Designing a minibinder against a DUF2383 domain-containing protein

We begin on the surface our binder covers: a helical stretch of valine, leucine and phenylalanine side chains, bordered by charged residues. It belongs to a DUF2383 domain-containing protein from Gammaproteobacteria.

Here is the target: MMQEQHMLMDERLVALNTVLGHCRELAELYGGDRMAVDAQSKALFDDCARAHDRFADELATEIRRQGDLPAEEDPERLGVERLVADVKSFFSPRREASLAETFAEIESRLDQALGAARAQVDAPMDQLLAQHQAAVRRHLDALKQIGDEQGAND

And here is our starting binder, 64 residues long: SSRRRRMIRSLLRKLRRLLAALQREFEAVARHKNRRYRKERTKRIRSRIRQVERLLPRVAAAAQ

Here is the predicted structure of the unmutated complex.
Amino acid sequence: MMQEQHMLMDERLVALNTVLGHCRELAELYGGDRMAVDAQSKALFDDCARAHDRFADELATEIRRQGDLPAEEDPERLGVERLVADVKSFFSPRREASLAETFAEIESRLDQALGAARAQVDAPMDQLLAQHQAAVRRHLDALKQIGDEQGAND
Amino acid sequence: SSRRRRMIRSLLRKLRRLLAALQREFEAVARHKNRRYRKERTKRIRSRIRQVERLLPRVAAAAQ
């Protein structure tokens, strides 16, 4: 009993904190003021940043409500990822498409992490994760459109 | 152009500043008492140092 509860909480908490980490990463990357991109792409990226930031706060609150501690972000890691994205964007002739491709890779990892976390939780938490997974899939569709439009216009 | 050159030089300065900060944080974390925390954090910091170091030559060349 104690060993099974300990293993379940460890696995569940690890899965939830993986989701939380990806959301914090995406909120940081989407929400940069470093991006000289068109207004439509910037509006989408800002909306995606807000969605991940709001969900990360909701998830962290729910983890605490269940008696656990949500993982803290490492500011140095996020600063590196932000600057790496800025450098890649600087050298890309297709800034919006390059950024969209990068964000889509991370959104896809988040989708997989959400699926794995949903297998570990019961109904109240599952519904919260499912809502955000639907948002992630909408983000992926919108990011794909940016890539397709950039290619077609050139 | 001069605007693009200023931008890449700014990125180079930011990369160098970030590398120095990561190295400082690596040293601070290496002295932490909790072994599991220390091991996990230094592994992550080292990975980020390598990322920055891989970008530096390209950015430095572009900034000349």

The binder's first helix runs across the target's Val80, Leu83, Val87 and Phe90, while its second reaches Val84 and shares Phe91 with the first. Every structure and outcome you will meet comes from computation, and none from experiment. We compare each mutant with the baseline, the best design so far.

Mutant 1. We start with Ser2Gly, at the tip of the first helix, where serine has no lasting contact with the target. Introduced into this binder, the swap has essentially no predicted effect on binding. Glycine makes no steady contact either, which probably explains why. We keep serine.

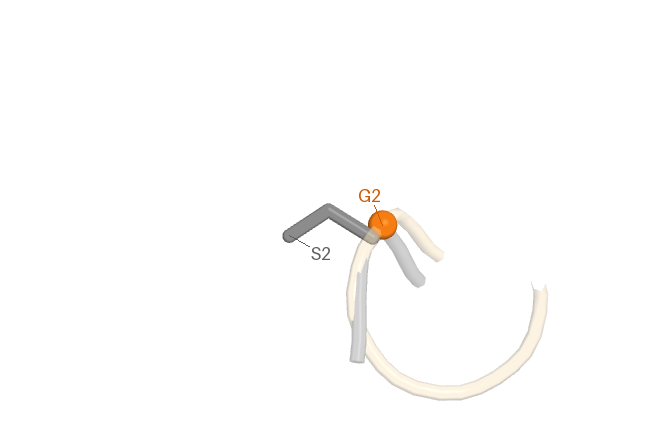
Ser2Gly, with the old side chain gray and the new residue orange; target residues, blue in close-ups, are too distant to appear. Each close-up shows one of several predicted models, with close polar atoms joined by dashes; a bond that most other predictions lack is treated as absent in the text.

Mutant 2. Lys14Ile replaces a first-helix lysine that rests on the target's Leu83. The swap appears detrimental to predicted binding, so lysine stays. No reliable pose emerges, and we can only guess that this spot prefers a long, positively charged side chain.

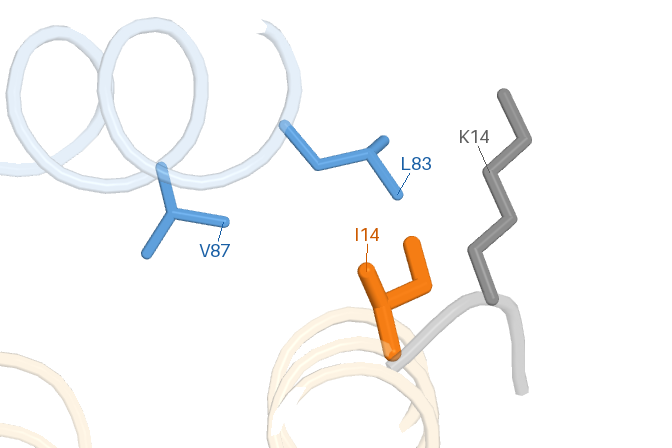
Lys14Ile beside the target's Leu83 and Val87.

Mutant 3. Further along, we try Leu18Val/Leu22Ile. Leu18 lies against the target's Val80 and Leu83, while Leu22 grazes its Glu76 and Val80. Versus the baseline, this mutant is predicted to bind worse, and its placement is uncertain. Beta-branched residues may suit the helix less well, but we cannot separate the swaps.

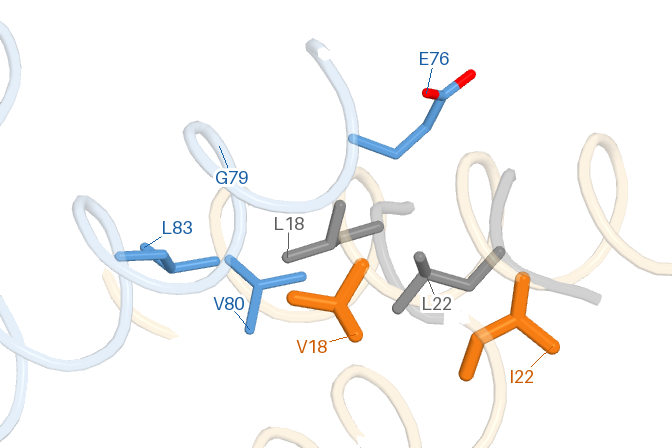
Leu18Val/Leu22Ile, overlaid on the earlier pose, near the target's Glu76, Val80 and Leu83.

Mutant 4. Met7Asn/Val59Phe alters both helices, where Met7 touches the target's Phe90 and Val59 its Val87. With the pair in place, predicted binding falls. There is no dependable pose to inspect; asparagine may pack poorly, or phenylalanine may crowd the interface.

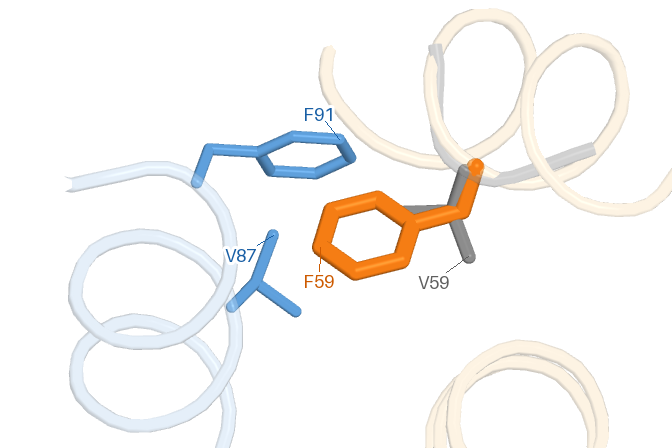
Val59Phe, overlaid on the earlier pose, near the target's Val87 and Phe91.

Mutant 5. Next comes Arg4Lys/Lys14Arg. Arg4 leans on the target's Phe90 and hydrogen-bonds to its backbone, close to the target's like-charged Arg95; Lys14 meets its Leu83. In this binder, the swaps leave modelled binding about unchanged, and we keep neither. Lys4 retains only the packing, while Arg14 adds a salt bridge to the target's Asp86, so gains and losses may cancel.

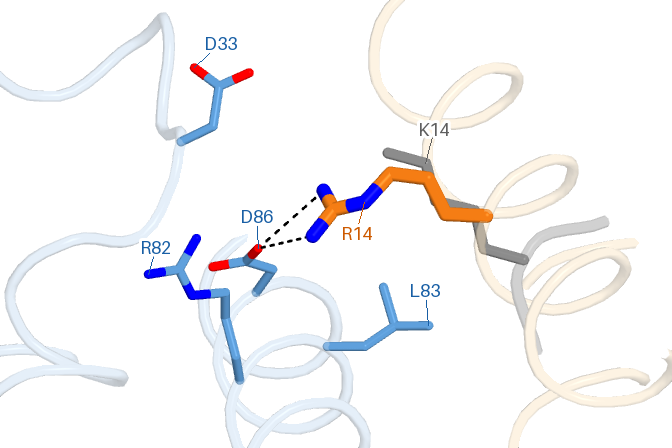
Lys14Arg with the target's Arg82, Leu83 and Asp86.

Mutant 6. Ile8Met/Leu18Thr changes an isoleucine touching the target's Phe90 and Phe91, and the leucine over its Val80 and Leu83. The pair appears inconsequential for predicted binding, so the baseline stands. Met8 reaches only Phe90 and Thr18 merely brushes its partners, suggesting some slack in this packing.

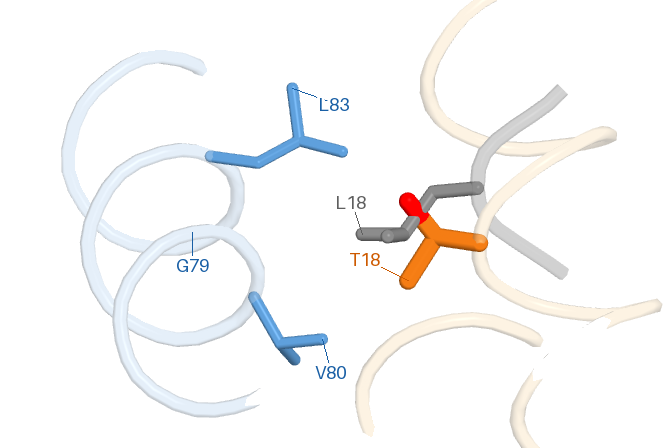
Leu18Thr opposite the target's Gly79, Val80 and Leu83.

Mutant 7. Now consider Met7Asp/Gln51Ile. Met7 sits on the target's Phe90, and Gln51, in the second helix, skims its Val80 and Val84. Versus the baseline, the mutant is predicted to bind far better, and we carry both swaps forward. Asp7 keeps Phe90, touches the target's Met35 and forms a salt bridge with its Arg95, while Ile51 settles against Val80. Charge pairing and hydrophobic burial could both contribute.

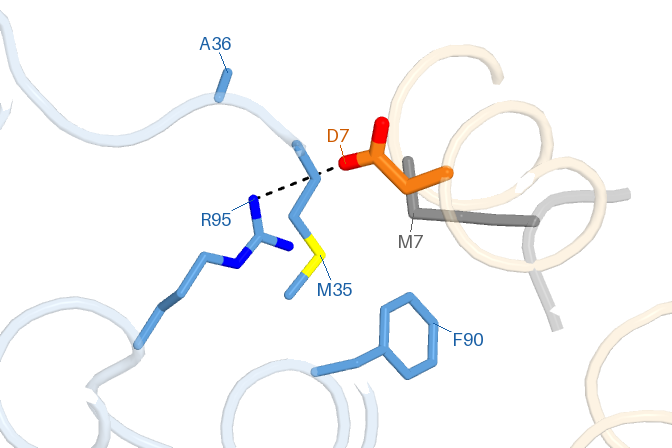
Met7Asp among the target's Met35, Ala36, Phe90 and Arg95.

Mutant 8. Arg4Phe/Asp7Glu changes the arginine bonded to the target's Phe90 backbone and the aspartate paired with its Arg95. With these in place, computed binding falls. Glu7 keeps the salt bridge, but Phe4 loses the hydrogen bond, and the binder's Leu11 leaves the target's Val87. Either the missing bond or the longer acid might disturb the fit.

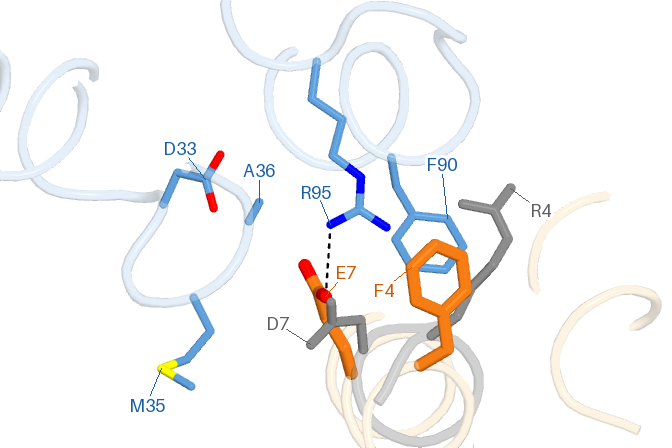
Arg4Phe/Asp7Glu near the target's Ala36, Phe90 and Arg95.

Mutant 9. Ser2Gly/Asp7Met replaces the free serine and that same salt-bridging aspartate. Introduced here, the swaps greatly impair predicted binding. Methionine still touches the target's Met35 and Phe90 but cannot pair with its Arg95. Since Ser2Gly alone is neutral in the starting design, the lost bridge is our likely cause.

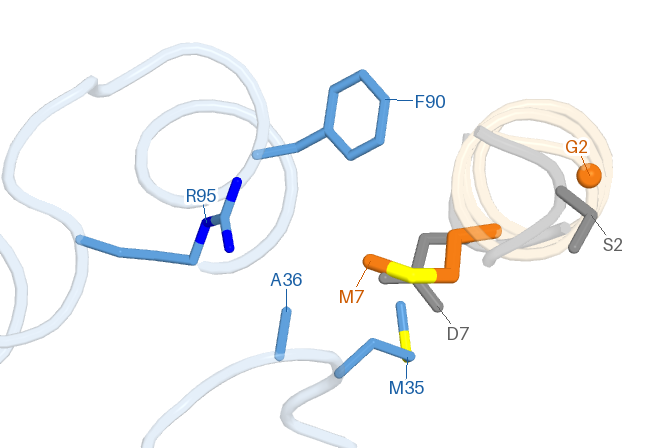
Ser2Gly/Asp7Met, with the target's Met35, Phe90 and Arg95.

Mutant 10. In the second helix, Leu55Met changes a leucine lying on the target's Val84 and Val87. The swap appears to make little difference to modelled binding, and leucine stays. Methionine covers both valines too, so either hydrophobic side chain seems to serve.

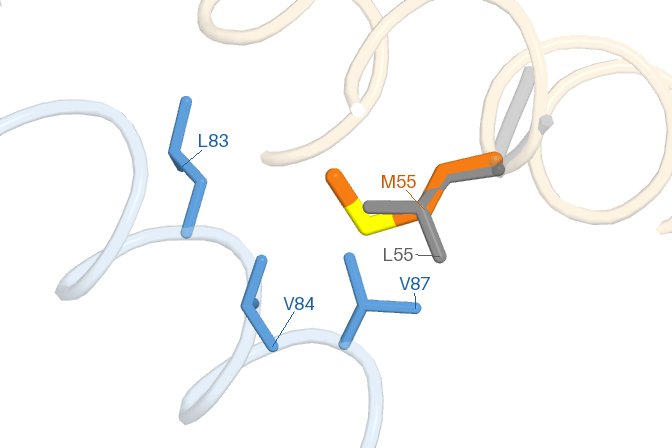
Leu55Met against the target's Leu83, Val84 and Val87.

Mutant 11. Arg48Asp reverses a second-helix charge that pairs with the target's Asp74, on a side chain lying along its Arg77 and Val80. Versus the baseline, this mutant is expected to bind about equally well, and we retain arginine. Aspartate touches only Val80. Perhaps this salt bridge is too exposed to water to be worth much.

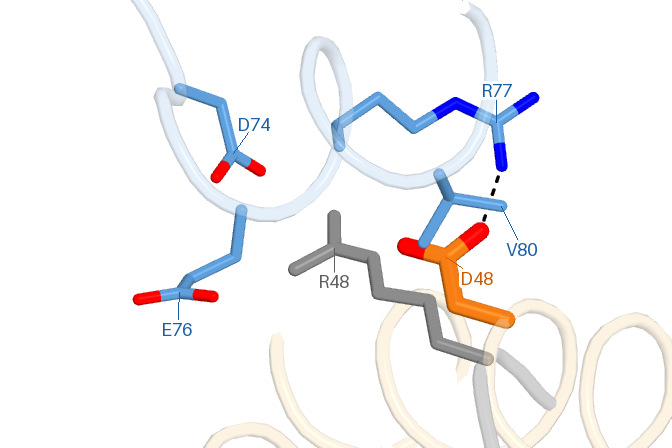
Arg48Asp near the target's Asp74, Arg77 and Val80.

Mutant 12. Back in the first helix, Leu11Tyr replaces a leucine contacting the target's Asp86, Val87 and Phe90. With tyrosine in place, predicted binding falls sharply. The ring additionally reaches the target's Leu83, but the binder loses Arg4's hydrogen bond, Asp7's salt bridge and Ile51's packing. The extra bulk probably pushes the partners out of alignment.

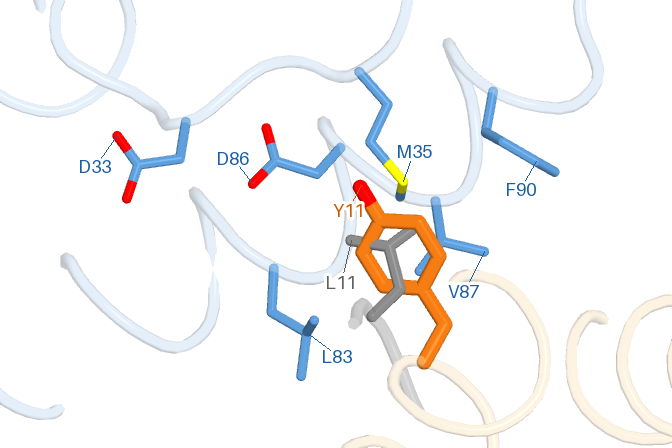
Leu11Tyr among the target's Leu83, Asp86, Val87 and Phe90.

Mutant 13. Glu25His changes a first-helix glutamate close to the target's Glu76, another acid. Introduced into this binder, it improves predicted binding and joins the baseline. Histidine rests against Glu76 and hydrogen-bonds to it, apparently turning repulsion into attraction.

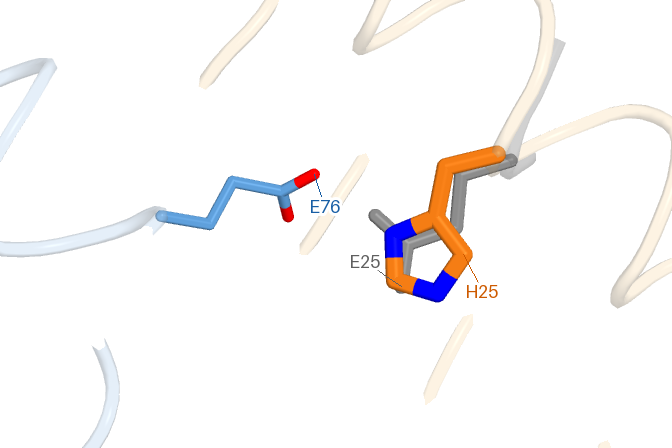
Glu25His beside the target's Glu76.

Mutant 14. Ile8Tyr/Lys14Arg revisits the isoleucine on the target's Phe90 and Phe91 and the lysine on its Leu83. The pair appears detrimental to computed binding. Tyr8 hydrogen-bonds to Phe90's backbone, and Arg14 pairs with the target's Asp86 but nears its positive Arg82. Meanwhile the binder's Arg4 and Asp7 lose some packing, which may outweigh the new bonds.

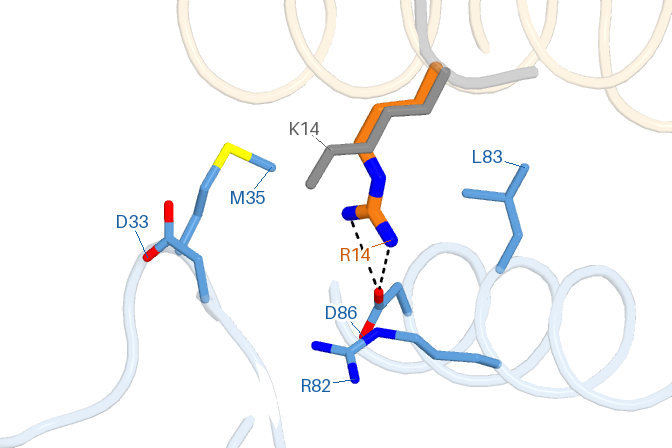
Lys14Arg near the target's Met35, Arg82, Leu83 and Asp86.

Mutant 15. Ile8Val/Ala62Ile shortens that isoleucine and enlarges a second-helix alanine touching the target's Phe91. Versus the baseline, the mutant is predicted to bind worse. Ile62 reaches both target phenylalanines, but Val8 loses Phe91 and the binder's Arg4 loses its hydrogen bond. Moving bulk between helices may upset the fit around these rings.

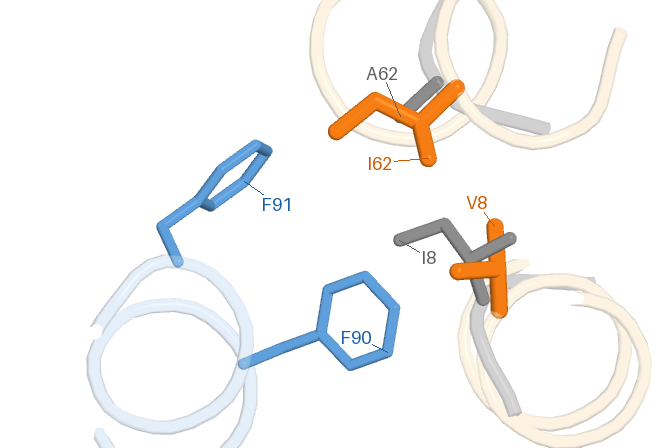
Ile8Val/Ala62Ile around the target's Phe90 and Phe91.

Mutant 16. Leu11Gln returns to the leucine against the target's Asp86, Val87 and Phe90. With glutamine in place, modelled binding drops steeply. Of those contacts only Phe90 survives, and the binder's Arg4, Ile8 and Ile51 also lose packing. Taken with tyrosine, this suggests a site that needs both modest size and nonpolar character.

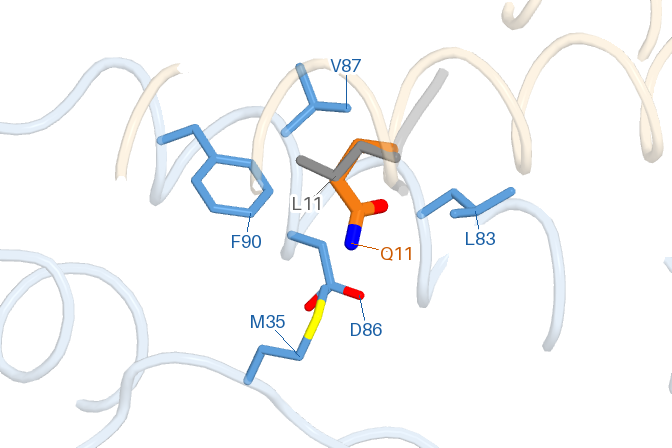
Leu11Gln facing the target's Asp86, Val87 and Phe90.

Mutant 17. Now Lys14Arg comes alone, replacing the lysine on the target's Leu83. In this binder, it has no appreciable effect on predicted binding, so lysine remains. Attraction to the target's Asp86 may be offset by repulsion from its Arg82. That points to Ile8Tyr as the likelier problem in mutant 14.

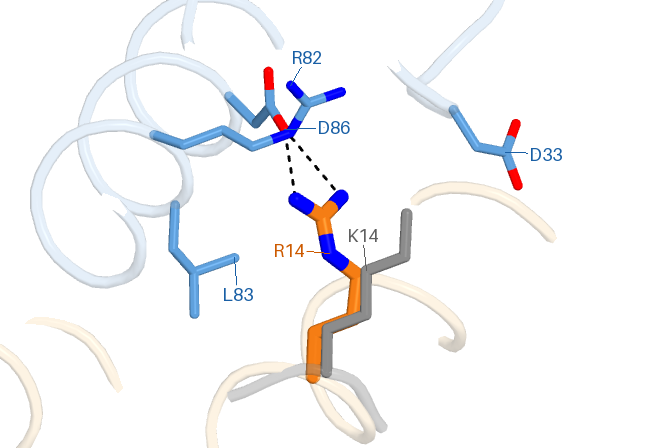
Lys14Arg alongside the target's Asp33, Arg82, Leu83 and Asp86.

Mutant 18. Ser10Tyr/Ala21His changes two small first-helix residues, neither in steady contact with the target. The pair appears beneficial to predicted binding, and we adopt both. Tyr10 lies across the target's loop at Asp33, Arg34 and Met35, hydrogen-bonding to Asp33's backbone, while His21 touches and hydrogen-bonds to the target's Glu76. The binder's Arg3 gains a bond to the target's Ala36 backbone as Arg4 loses its own to Phe90. A wider interface is the probable reason, though we cannot credit either swap alone.

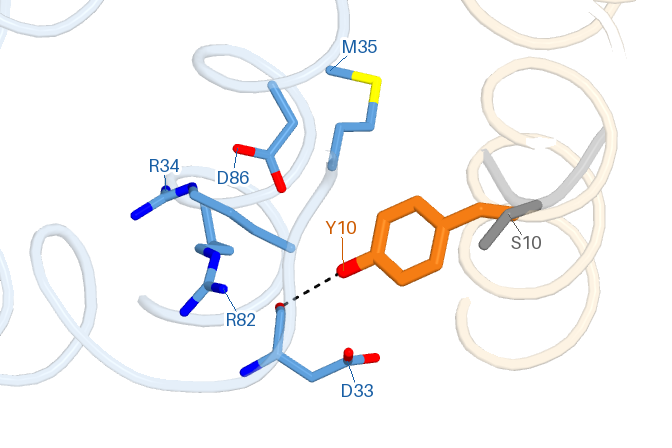
Ser10Tyr by the target's Asp33, Arg34 and Met35.

Mutant 19. Asp7Met, by itself, replaces the aspartate touching the target's Met35 and Phe90 and paired with its Arg95. Versus the baseline, it is predicted to bind worse, so aspartate stays. Methionine keeps the packing, but the salt bridge goes, as do the binder's Arg3 hydrogen bond and part of Tyr10's packing. The aspartate probably helps hold this whole region in place.

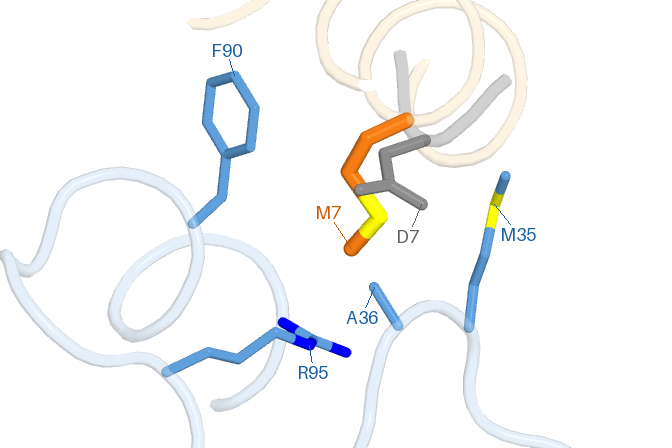
Asp7Met beside the target's Met35, Ala36, Phe90 and Arg95.

Our best design is therefore mutant 18, carrying Met7Asp/Ser10Tyr/Ala21His/Glu25His/Gln51Ile. It is predicted to bind far better than the starting binder, with a confidently modelled interface.

Here is its sequence: SSRRRRDIRYLLRKLRRLLAHLQRHFEAVARHKNRRYRKERTKRIRSRIRIVERLLPRVAAAAQ

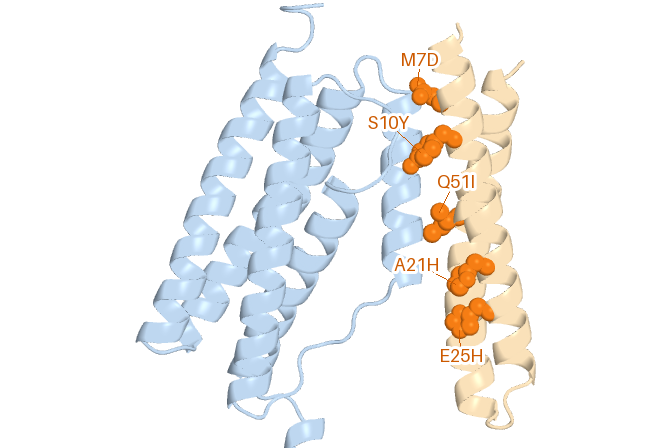
The final complex, with the target pale blue, the binder pale orange and the side chains that differ from the start as orange spheres.

So what does this target want? The predictions favor a hydrophobic center, with the binder's Ile8, Leu11, Leu15, Leu18, Ile51, Leu55, Val59 and Ala62 covering the target's ridge from Val80 to Phe91. Position 11 strongly prefers leucine to the bulkier or more polar residues we try, whereas position 55 also accepts methionine.

Around that center, they favor aspartate at binder position 7, facing the target's Arg95, and histidine rather than an acid at 25, facing its Glu76. Tyrosine at 10 and histidine at 21 are favored as a pair, extending the interface to the target's loop and Glu76. Isoleucine at 51 is likewise supported only in company. Position 14 takes lysine or arginine, but isoleucine fares worse.

The predictions discourage replacing the binder's Leu11 or removing Asp7's charge and, less certainly because the swaps come in pairs, redistributing bulk around the target's phenylalanines. Finally, judge each salt bridge in its setting: the one to the target's Arg95 seems to matter for predicted binding, while those to its Asp74 and Asp86 make little difference.